The starting design is a nanobody directed at a DUF6197 family protein from Mycobacterium marinum.

Target sequence: MSENTAADVLQALSLAREFLGRQPELPKGEAFKWINHWPCLCIVAAITAVSPTSRIRDGALDATRRALPRRFSRIEDYNDQATISEARELLQRAKDHALAVRVA

Starting nanobody: QVQLVETGGGLVQPGGSLKLSCAASGSIGLDYLLGWYRQAPGKQRELVATMFGNSPINSEDSVKGRFTISRDNAKNTVYLQMNSLKPEDTAVYYCNAYRITDPRGDYWGQGTQVTVSS

Backbone model:
Amino acid sequence: MSENTAADVLQALSLAREFLGRQPELPKGEAFKWINHWPCLCIVAAITAVSPTSRIRDGALDATRRALPRRFSRIEDYNDQATISEARELLQRAKDHALAVRVA
Amino acid sequence: QVQLVETGGGLVQPGGSLKLSCAASGSIGLDYLLGWYRQAPGKQRELVATMFGNSPINSEDSVKGRFTISRDNAKNTVYLQMNSLKPEDTAVYYCNAYRITDPRGDYWGQGTQVTVSS
């Protein structure tokens, strides 16, 4: 992953984490749900919405999958059991892993 | 600072179409929650449609299927395509850009009048 691509992946993860922090809950079993007039997105949808290219989206999704607890292989399965706080921590771990690889 | 200017409003017959434009004076990045709102005389301003980043999000129920929000990143412009217009759609339409990474980044246009007369 080039340095420019790595930076864009970090930004996509950061923006997705910020968006999730403003919504009242995480949709389960669906990508999108209106809750109290707020457009709530699942983890995958939030990353997709802020990724400028499919390459950046795939990189951000891959970083997020690597940060999953071992019992989960799919982000979608984790999403359906997670709170907003847990989803934000997942995205923070994904950022931390991507940053450590970049600077190492 | 971002300044927003709406254009494209006007008088149209029921069943007609309009496309509103919202030109931004500064760069609108993917960290913006973009929206169109409307306000009829004597009513509160109500949400019409939103999008986050490059992804359109659902619109308000009364306009669902008729209005579509979009953006052109090269032109730094947000659009509202309005089809099958009804007299109830008569209002001043406002563009909003809210930057989720900066709580001071909440920008509004001055509005454009849409009148649907039977």

Numbering runs sequentially along each chain rather than by an antibody scheme, and mutations are always in the nanobody. All structures and binding outcomes here are computer predictions, not measurements.

The nanobody engages the target with all three CDRs. In CDR1, Leu30 rests on target Pro52, Asp31 on target Leu15, and Leu33 on target Trp38 and Pro39. In CDR2, Phe52 lies against target Phe19, Ala49 and Val50, while Asn54 makes a backbone hydrogen bond to that alanine. Nanobody Ile57, Asn58 and framework Leu47 cover a strand region containing target Phe32 and Trp34. CDR3 meets the helix carrying target Glu18, Phe19 and Arg22.

Each variant is compared with the reference, the best design so far, which is initially this one.

## Positions 28 and 98

With p.Ile28Leu and p.Tyr98Asp, predicted binding is essentially unchanged, and neither mutation is kept. CDR1 position 28 has no stable target contact in either form. In CDR3, Asp98 replaces tyrosine's hydrogen bond and packing against target Arg22 with a salt bridge. Nanobody Ile100 loses its backbone bond to that arginine, while Thr50 and Glu60 gain contacts, so gains and losses may cancel.

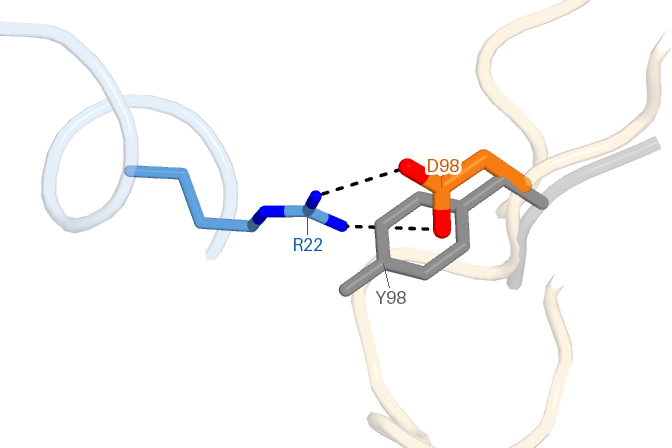
p.Tyr98Asp beside target Arg22, with the old side chain gray, the new one orange and target residues blue. These views use one predicted model apiece and draw its polar contacts as dashes; a bond that most other predictions lack is treated as absent in the text.

## Methionine at 52

The p.Phe52Met variant is predicted to bind much worse. The ring it removes packs against target Phe19, Ala49 and Val50, and no reliable pose emerges without it. In this background, a flexible chain may be unable to anchor CDR2 as the ring does.

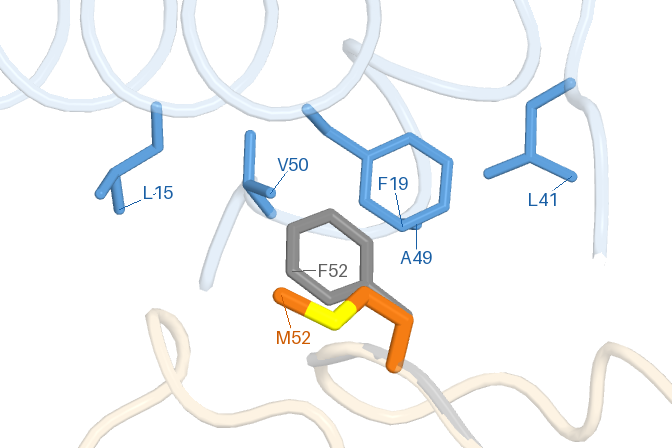
p.Phe52Met overlaid on the reference pose, near target Phe19, Ala49 and Val50.

## Positions 30, 33 and 55

Combining p.Leu30Glu, p.Leu33Tyr and p.Ser55Tyr sharply reduces predicted binding. The nanobody cannot be placed with confidence. A charge replaces the leucine on target Pro52, and bulky rings arrive beside target Trp38 and Ala49; any of these could be responsible.

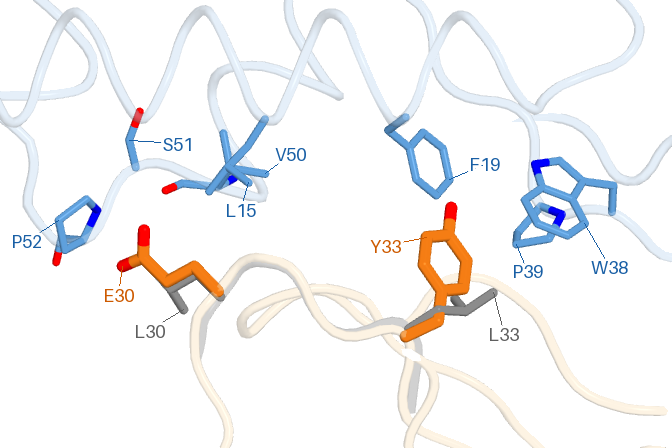
p.Leu33Tyr and p.Leu30Glu overlaid on the reference pose, near target Trp38, Pro39 and Pro52.

## Positions 57, 59 and 100

The variant with p.Ile57Leu, p.Ser59Lys and p.Ile100Phe is predicted to bind better and becomes the reference. Phe100 in CDR3 keeps isoleucine's contacts with target Glu18, Phe19 and Arg22 and also reaches target Leu15. Leu57 still covers target Phe32 and Pro39, and Lys59 has no stable contact. Nanobody Phe52 additionally meets target Leu41. Broader hydrophobic packing is a plausible cause, though no mutation can be credited alone.

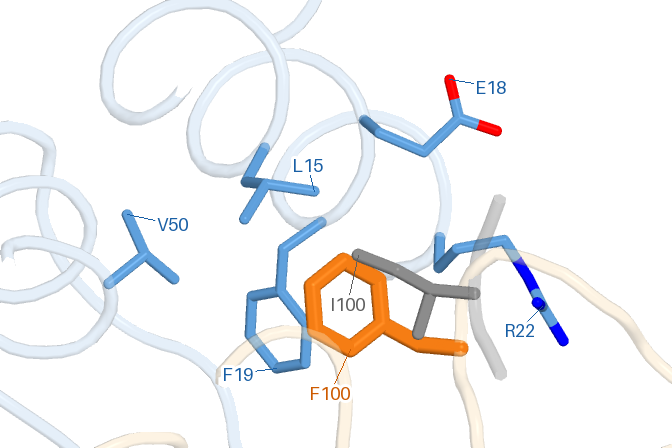
p.Ile100Phe with target Leu15, Glu18, Phe19 and Arg22.

## Positions 53 and 57

Predicted binding falls steeply with p.Gly53Arg and p.Leu57Ile. No dependable pose is found. Isoleucine already occupied position 57 in the starting design, so suspicion falls on the arginine, which replaces a tiny CDR2 residue grazing target Ala49.

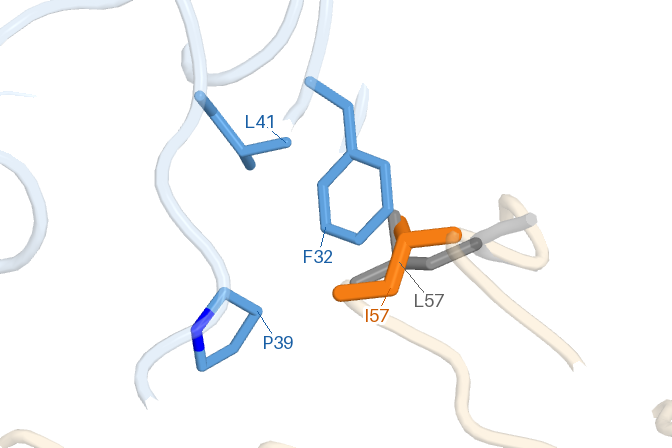
p.Leu57Ile overlaid on the reference pose, near target Phe32, Pro39 and Leu41.

## Isoleucine at 58

The mutation p.Asn58Ile leaves predicted binding about the same and is not retained. In the reference, Asn58 only brushes target Phe32 and Trp34. Ile58 forms a backbone hydrogen bond to that tryptophan, and nanobody Leu57 and Thr50 add packing, but these contacts bring no evident benefit here.

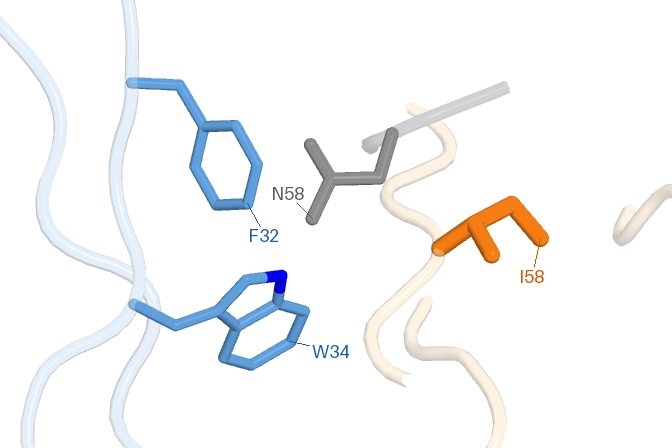
p.Asn58Ile with target Phe32 and Trp34.

## Arginine at 52

With p.Phe52Arg, the nanobody is predicted to bind far worse. Its placement becomes uncertain. Phe52 sits among target Phe19, Leu41, Ala49 and Val50, a nonpolar patch that probably cannot compensate for burying a charge.

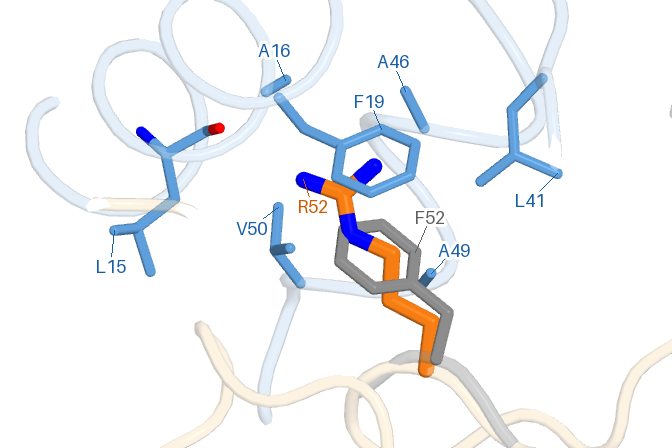
p.Phe52Arg overlaid on the reference pose, near target Phe19, Leu41, Ala49 and Val50.

## Positions 53, 54 and 100

Together, p.Gly53Leu, p.Asn54His and p.Phe100Met greatly reduce predicted binding. There is no trustworthy pose to inspect. The variant adds bulk where Asn54 hydrogen-bonds to the backbone of target Ala49 and Ser51, and also removes the CDR3 ring from target Phe19, so the cause is ambiguous.

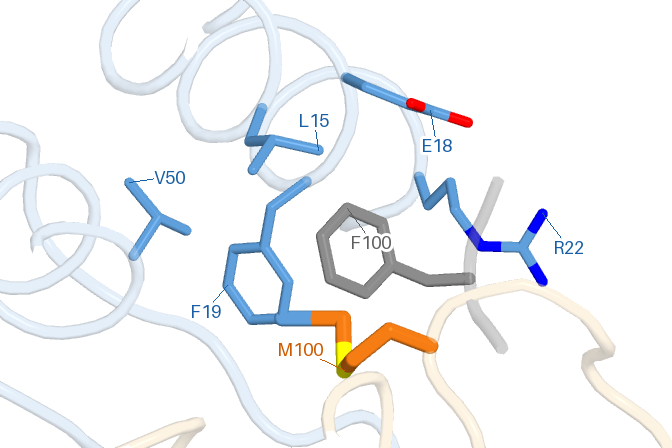
p.Phe100Met with target Leu15, Glu18, Phe19 and Arg22.

## Positions 53, 57 and 98

The combination p.Gly53Asn, p.Leu57Arg and p.Tyr98Arg is predicted to bind much worse. It yields no convincing complex. Besides losing the glycine, it puts one positive charge at hydrophobic target Phe32 and Pro39, and another where it could repel target Arg22.

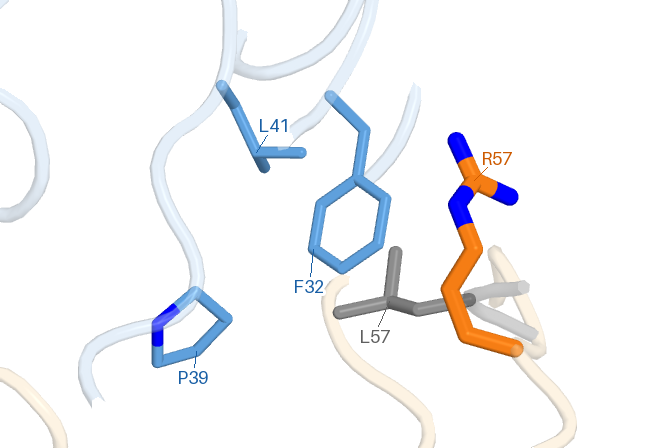
p.Leu57Arg overlaid on the reference pose, near target Phe32, Pro39 and Leu41.

## Positions 33 and 52

Predicted binding is reduced by p.Leu33Tyr with p.Phe52Ile. Tyr33 keeps leucine's packing and adds a hydrogen bond to target Trp38. Ile52 trades target Val50 for Pro39, and nanobody Phe100 loses target Leu15. The extra bond apparently does not make up for the rearranged packing.

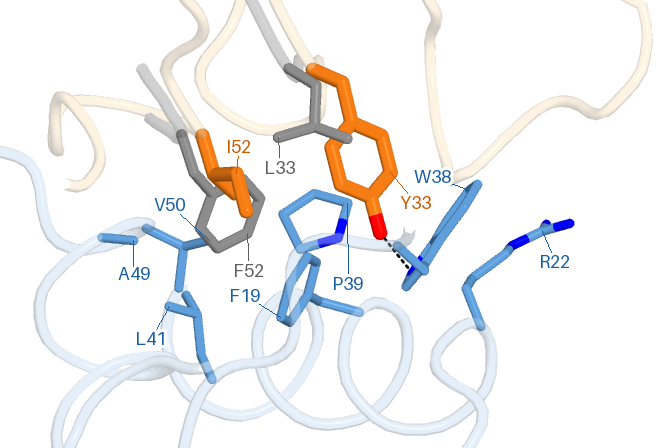
p.Phe52Ile and p.Leu33Tyr with target Phe19, Trp38, Pro39 and Val50.

## Positions 53, 58 and 98

A large drop in predicted binding follows p.Gly53Arg, p.Asn58Asp and p.Tyr98Pro. The binding mode is unresolved. Proline cannot supply tyrosine's side-chain hydrogen bond to target Arg22 and may distort CDR3, but the two new CDR2 charges could also matter.

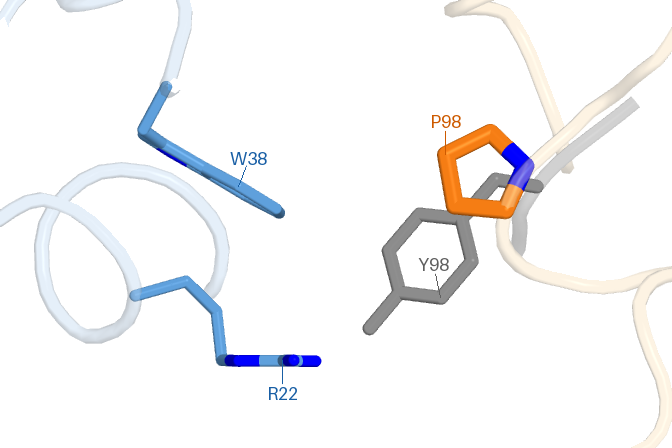
p.Tyr98Pro overlaid on the reference pose, near target Arg22 and Trp38.

## Positions 31, 57 and 100

The variant carrying p.Asp31Ile, p.Leu57Phe and p.Phe100Val is predicted to bind worse. Ile31 still touches target Leu15, and Phe57 exchanges target Pro39 for Leu41. Val100 keeps the backbone bond to target Arg22 but packs against target Arg22 and Trp38 instead of Leu15, Glu18 and Phe19. Less coverage of that helix may contribute to the decline.

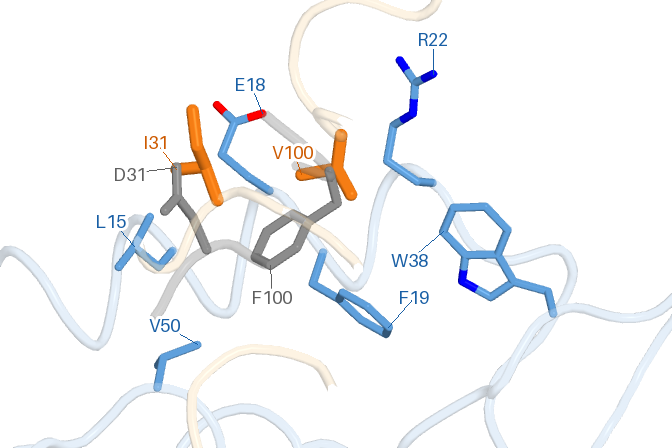
p.Phe100Val and p.Asp31Ile with target Leu15, Glu18, Phe19, Arg22 and Trp38.

## Arginine at 57

On its own, p.Leu57Arg strongly reduces predicted binding. No pose is well supported. Leucine's partners, target Phe32 and Pro39, seem to need a nonpolar neighbor, and this mutation could by itself account for the earlier result with Arg57.

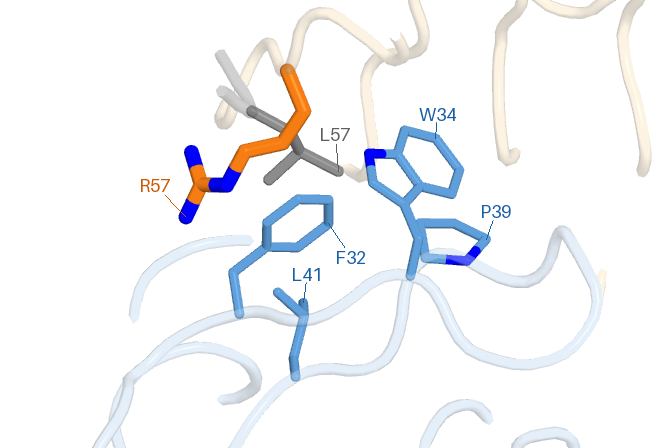
p.Leu57Arg with target Phe32, Trp34, Pro39 and Leu41.

## Positions 31, 55 and 57

With p.Asp31Tyr, p.Ser55Tyr and p.Leu57Met, predicted binding is reduced. Tyr31 stays on target Leu15. Tyr55 extends from target Ala49 to Phe32, Leu41 and Ala45, and Met57 also reaches target Leu41. Nanobody Phe100 loses target Leu15, but the mostly expanded contacts do not readily explain the result.

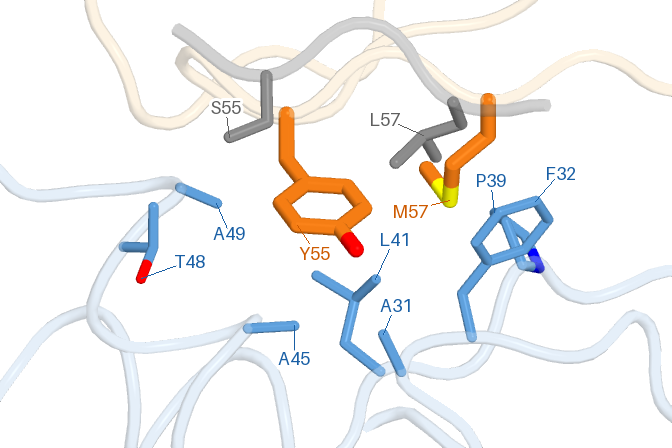
p.Leu57Met and p.Ser55Tyr with target Phe32, Pro39, Leu41, Ala45 and Ala49.

## Positions 52 and 58

The pair p.Phe52Met and p.Asn58Ile is predicted to bind much better, and both enter the reference. Met52 retains target Phe19 and Ala49 but gives up Leu41 and Val50. Ile58 again makes its backbone bond to target Trp34, which nanobody Leu57 also packs against.

Ile58 alone was neutral on the same reference, so adding methionine makes the difference. Yet Met52 was highly unfavorable in the starting design. Its value evidently depends on Ile58, the mutations adopted earlier, or both; a flexible side chain may help once other contacts hold CDR2 in place.

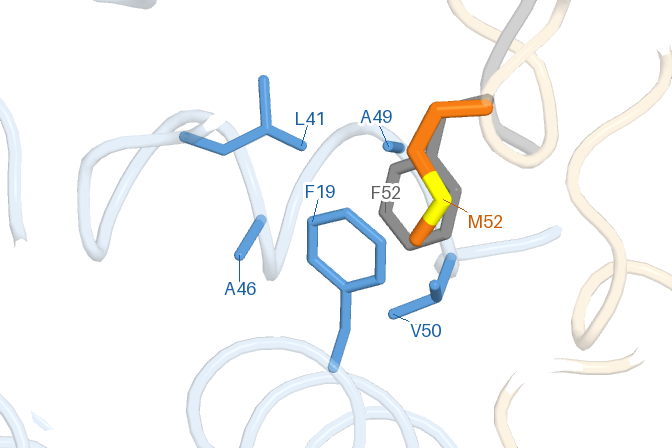
p.Phe52Met with target Phe19, Leu41, Ala49 and Val50.

## Alanine at 105

Predicted binding is improved by p.Gly105Ala, which is carried forward. Neither residue at this CDR3 position has a stable target contact, and nanobody Thr50 loses its packing on target Pro39. The contacts do not explain the gain, although alanine might stiffen the loop.

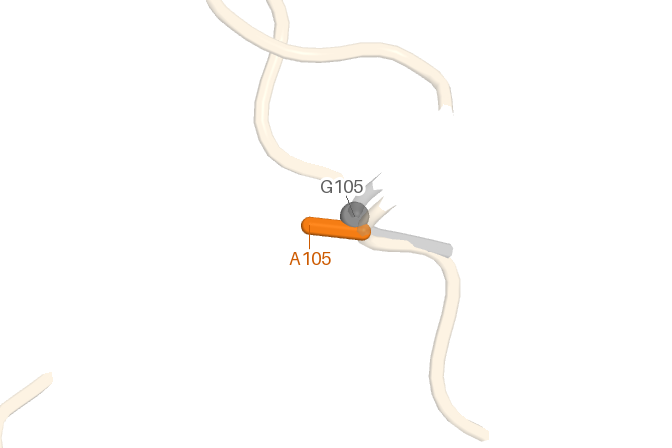
p.Gly105Ala, with no target residue close enough to be drawn.

## Positions 59 and 98

Adding p.Lys59Thr and p.Tyr98Trp gives a variant predicted to bind far worse. It has no reliable pose. In the reference, Lys59 now lies along target Trp34 and His37, and Tyr98 hydrogen-bonds to target Arg22 while packing on Trp38. Threonine may be too short, or tryptophan, which lacks the hydroxyl, too bulky.

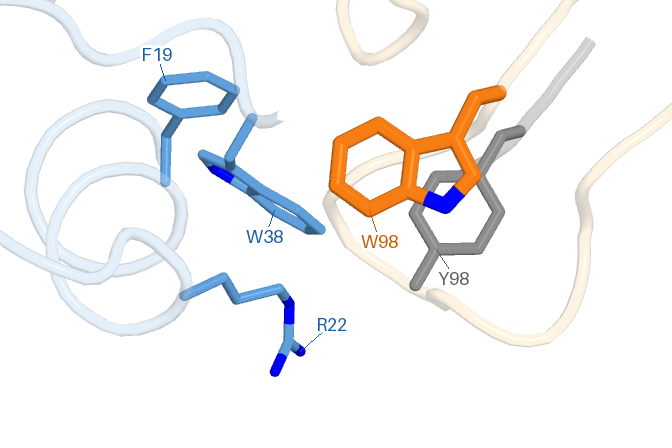
p.Tyr98Trp with target Phe19, Arg22 and Trp38.

## Positions 33 and 55

The mutations p.Leu33Arg and p.Ser55Asp severely reduce predicted binding. The complex cannot be modelled with confidence. Both bring charge to nonpolar surfaces: position 33 faces target Phe19, Trp38 and Pro39, and position 55 faces target Ala49. Either could be costly.

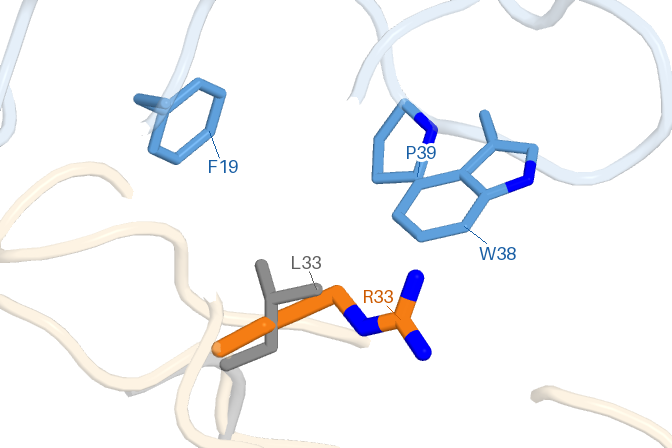
p.Leu33Arg overlaid on the reference pose, near target Phe19, Trp38 and Pro39.

## The resulting design

The best design carries p.Phe52Met, p.Ile57Leu, p.Asn58Ile, p.Ser59Lys, p.Ile100Phe and p.Gly105Ala. It is predicted to bind much better than the start, with a confidently modelled interface.

Final nanobody: QVQLVETGGGLVQPGGSLKLSCAASGSIGLDYLLGWYRQAPGKQRELVATMMGNSPLIKEDSVKGRFTISRDNAKNTVYLQMNSLKPEDTAVYYCNAYRFTDPRADYWGQGTQVTVSS

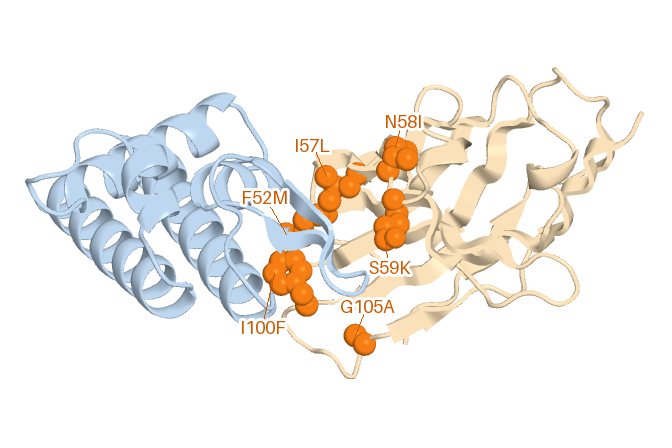
The final complex, with the target pale blue, the nanobody pale orange and side chains that differ from the start as orange spheres.

The predictions favor nonpolar side chains over the target's hydrophobic surface: Leu33 against target Phe19, Trp38 and Pro39; Leu57 against target Phe32, Trp34 and Pro39; and Phe100 against target Glu18 and Phe19. Nanobody position 52, facing target Phe19 and Ala49, does best with methionine when Ile58 and the earlier mutations accompany it. Alanine is preferred at 105, away from the interface.

Polar contacts complete the site. Nanobody Asn54 bonds to target Ala49 and Ser51, the Ile58 backbone to target Trp34, and Tyr98 and the Phe100 backbone to target Arg22. Nanobody Lys59 packs along target Trp34 and His37.

The predictions argue against arginine at nanobody positions 52 and 57, and probably against charge at 30, 33 and 55. Gly53 is best left alone, since every variant replacing it scores far worse, though always alongside other mutations. Extra contacts do not by themselves improve predicted binding.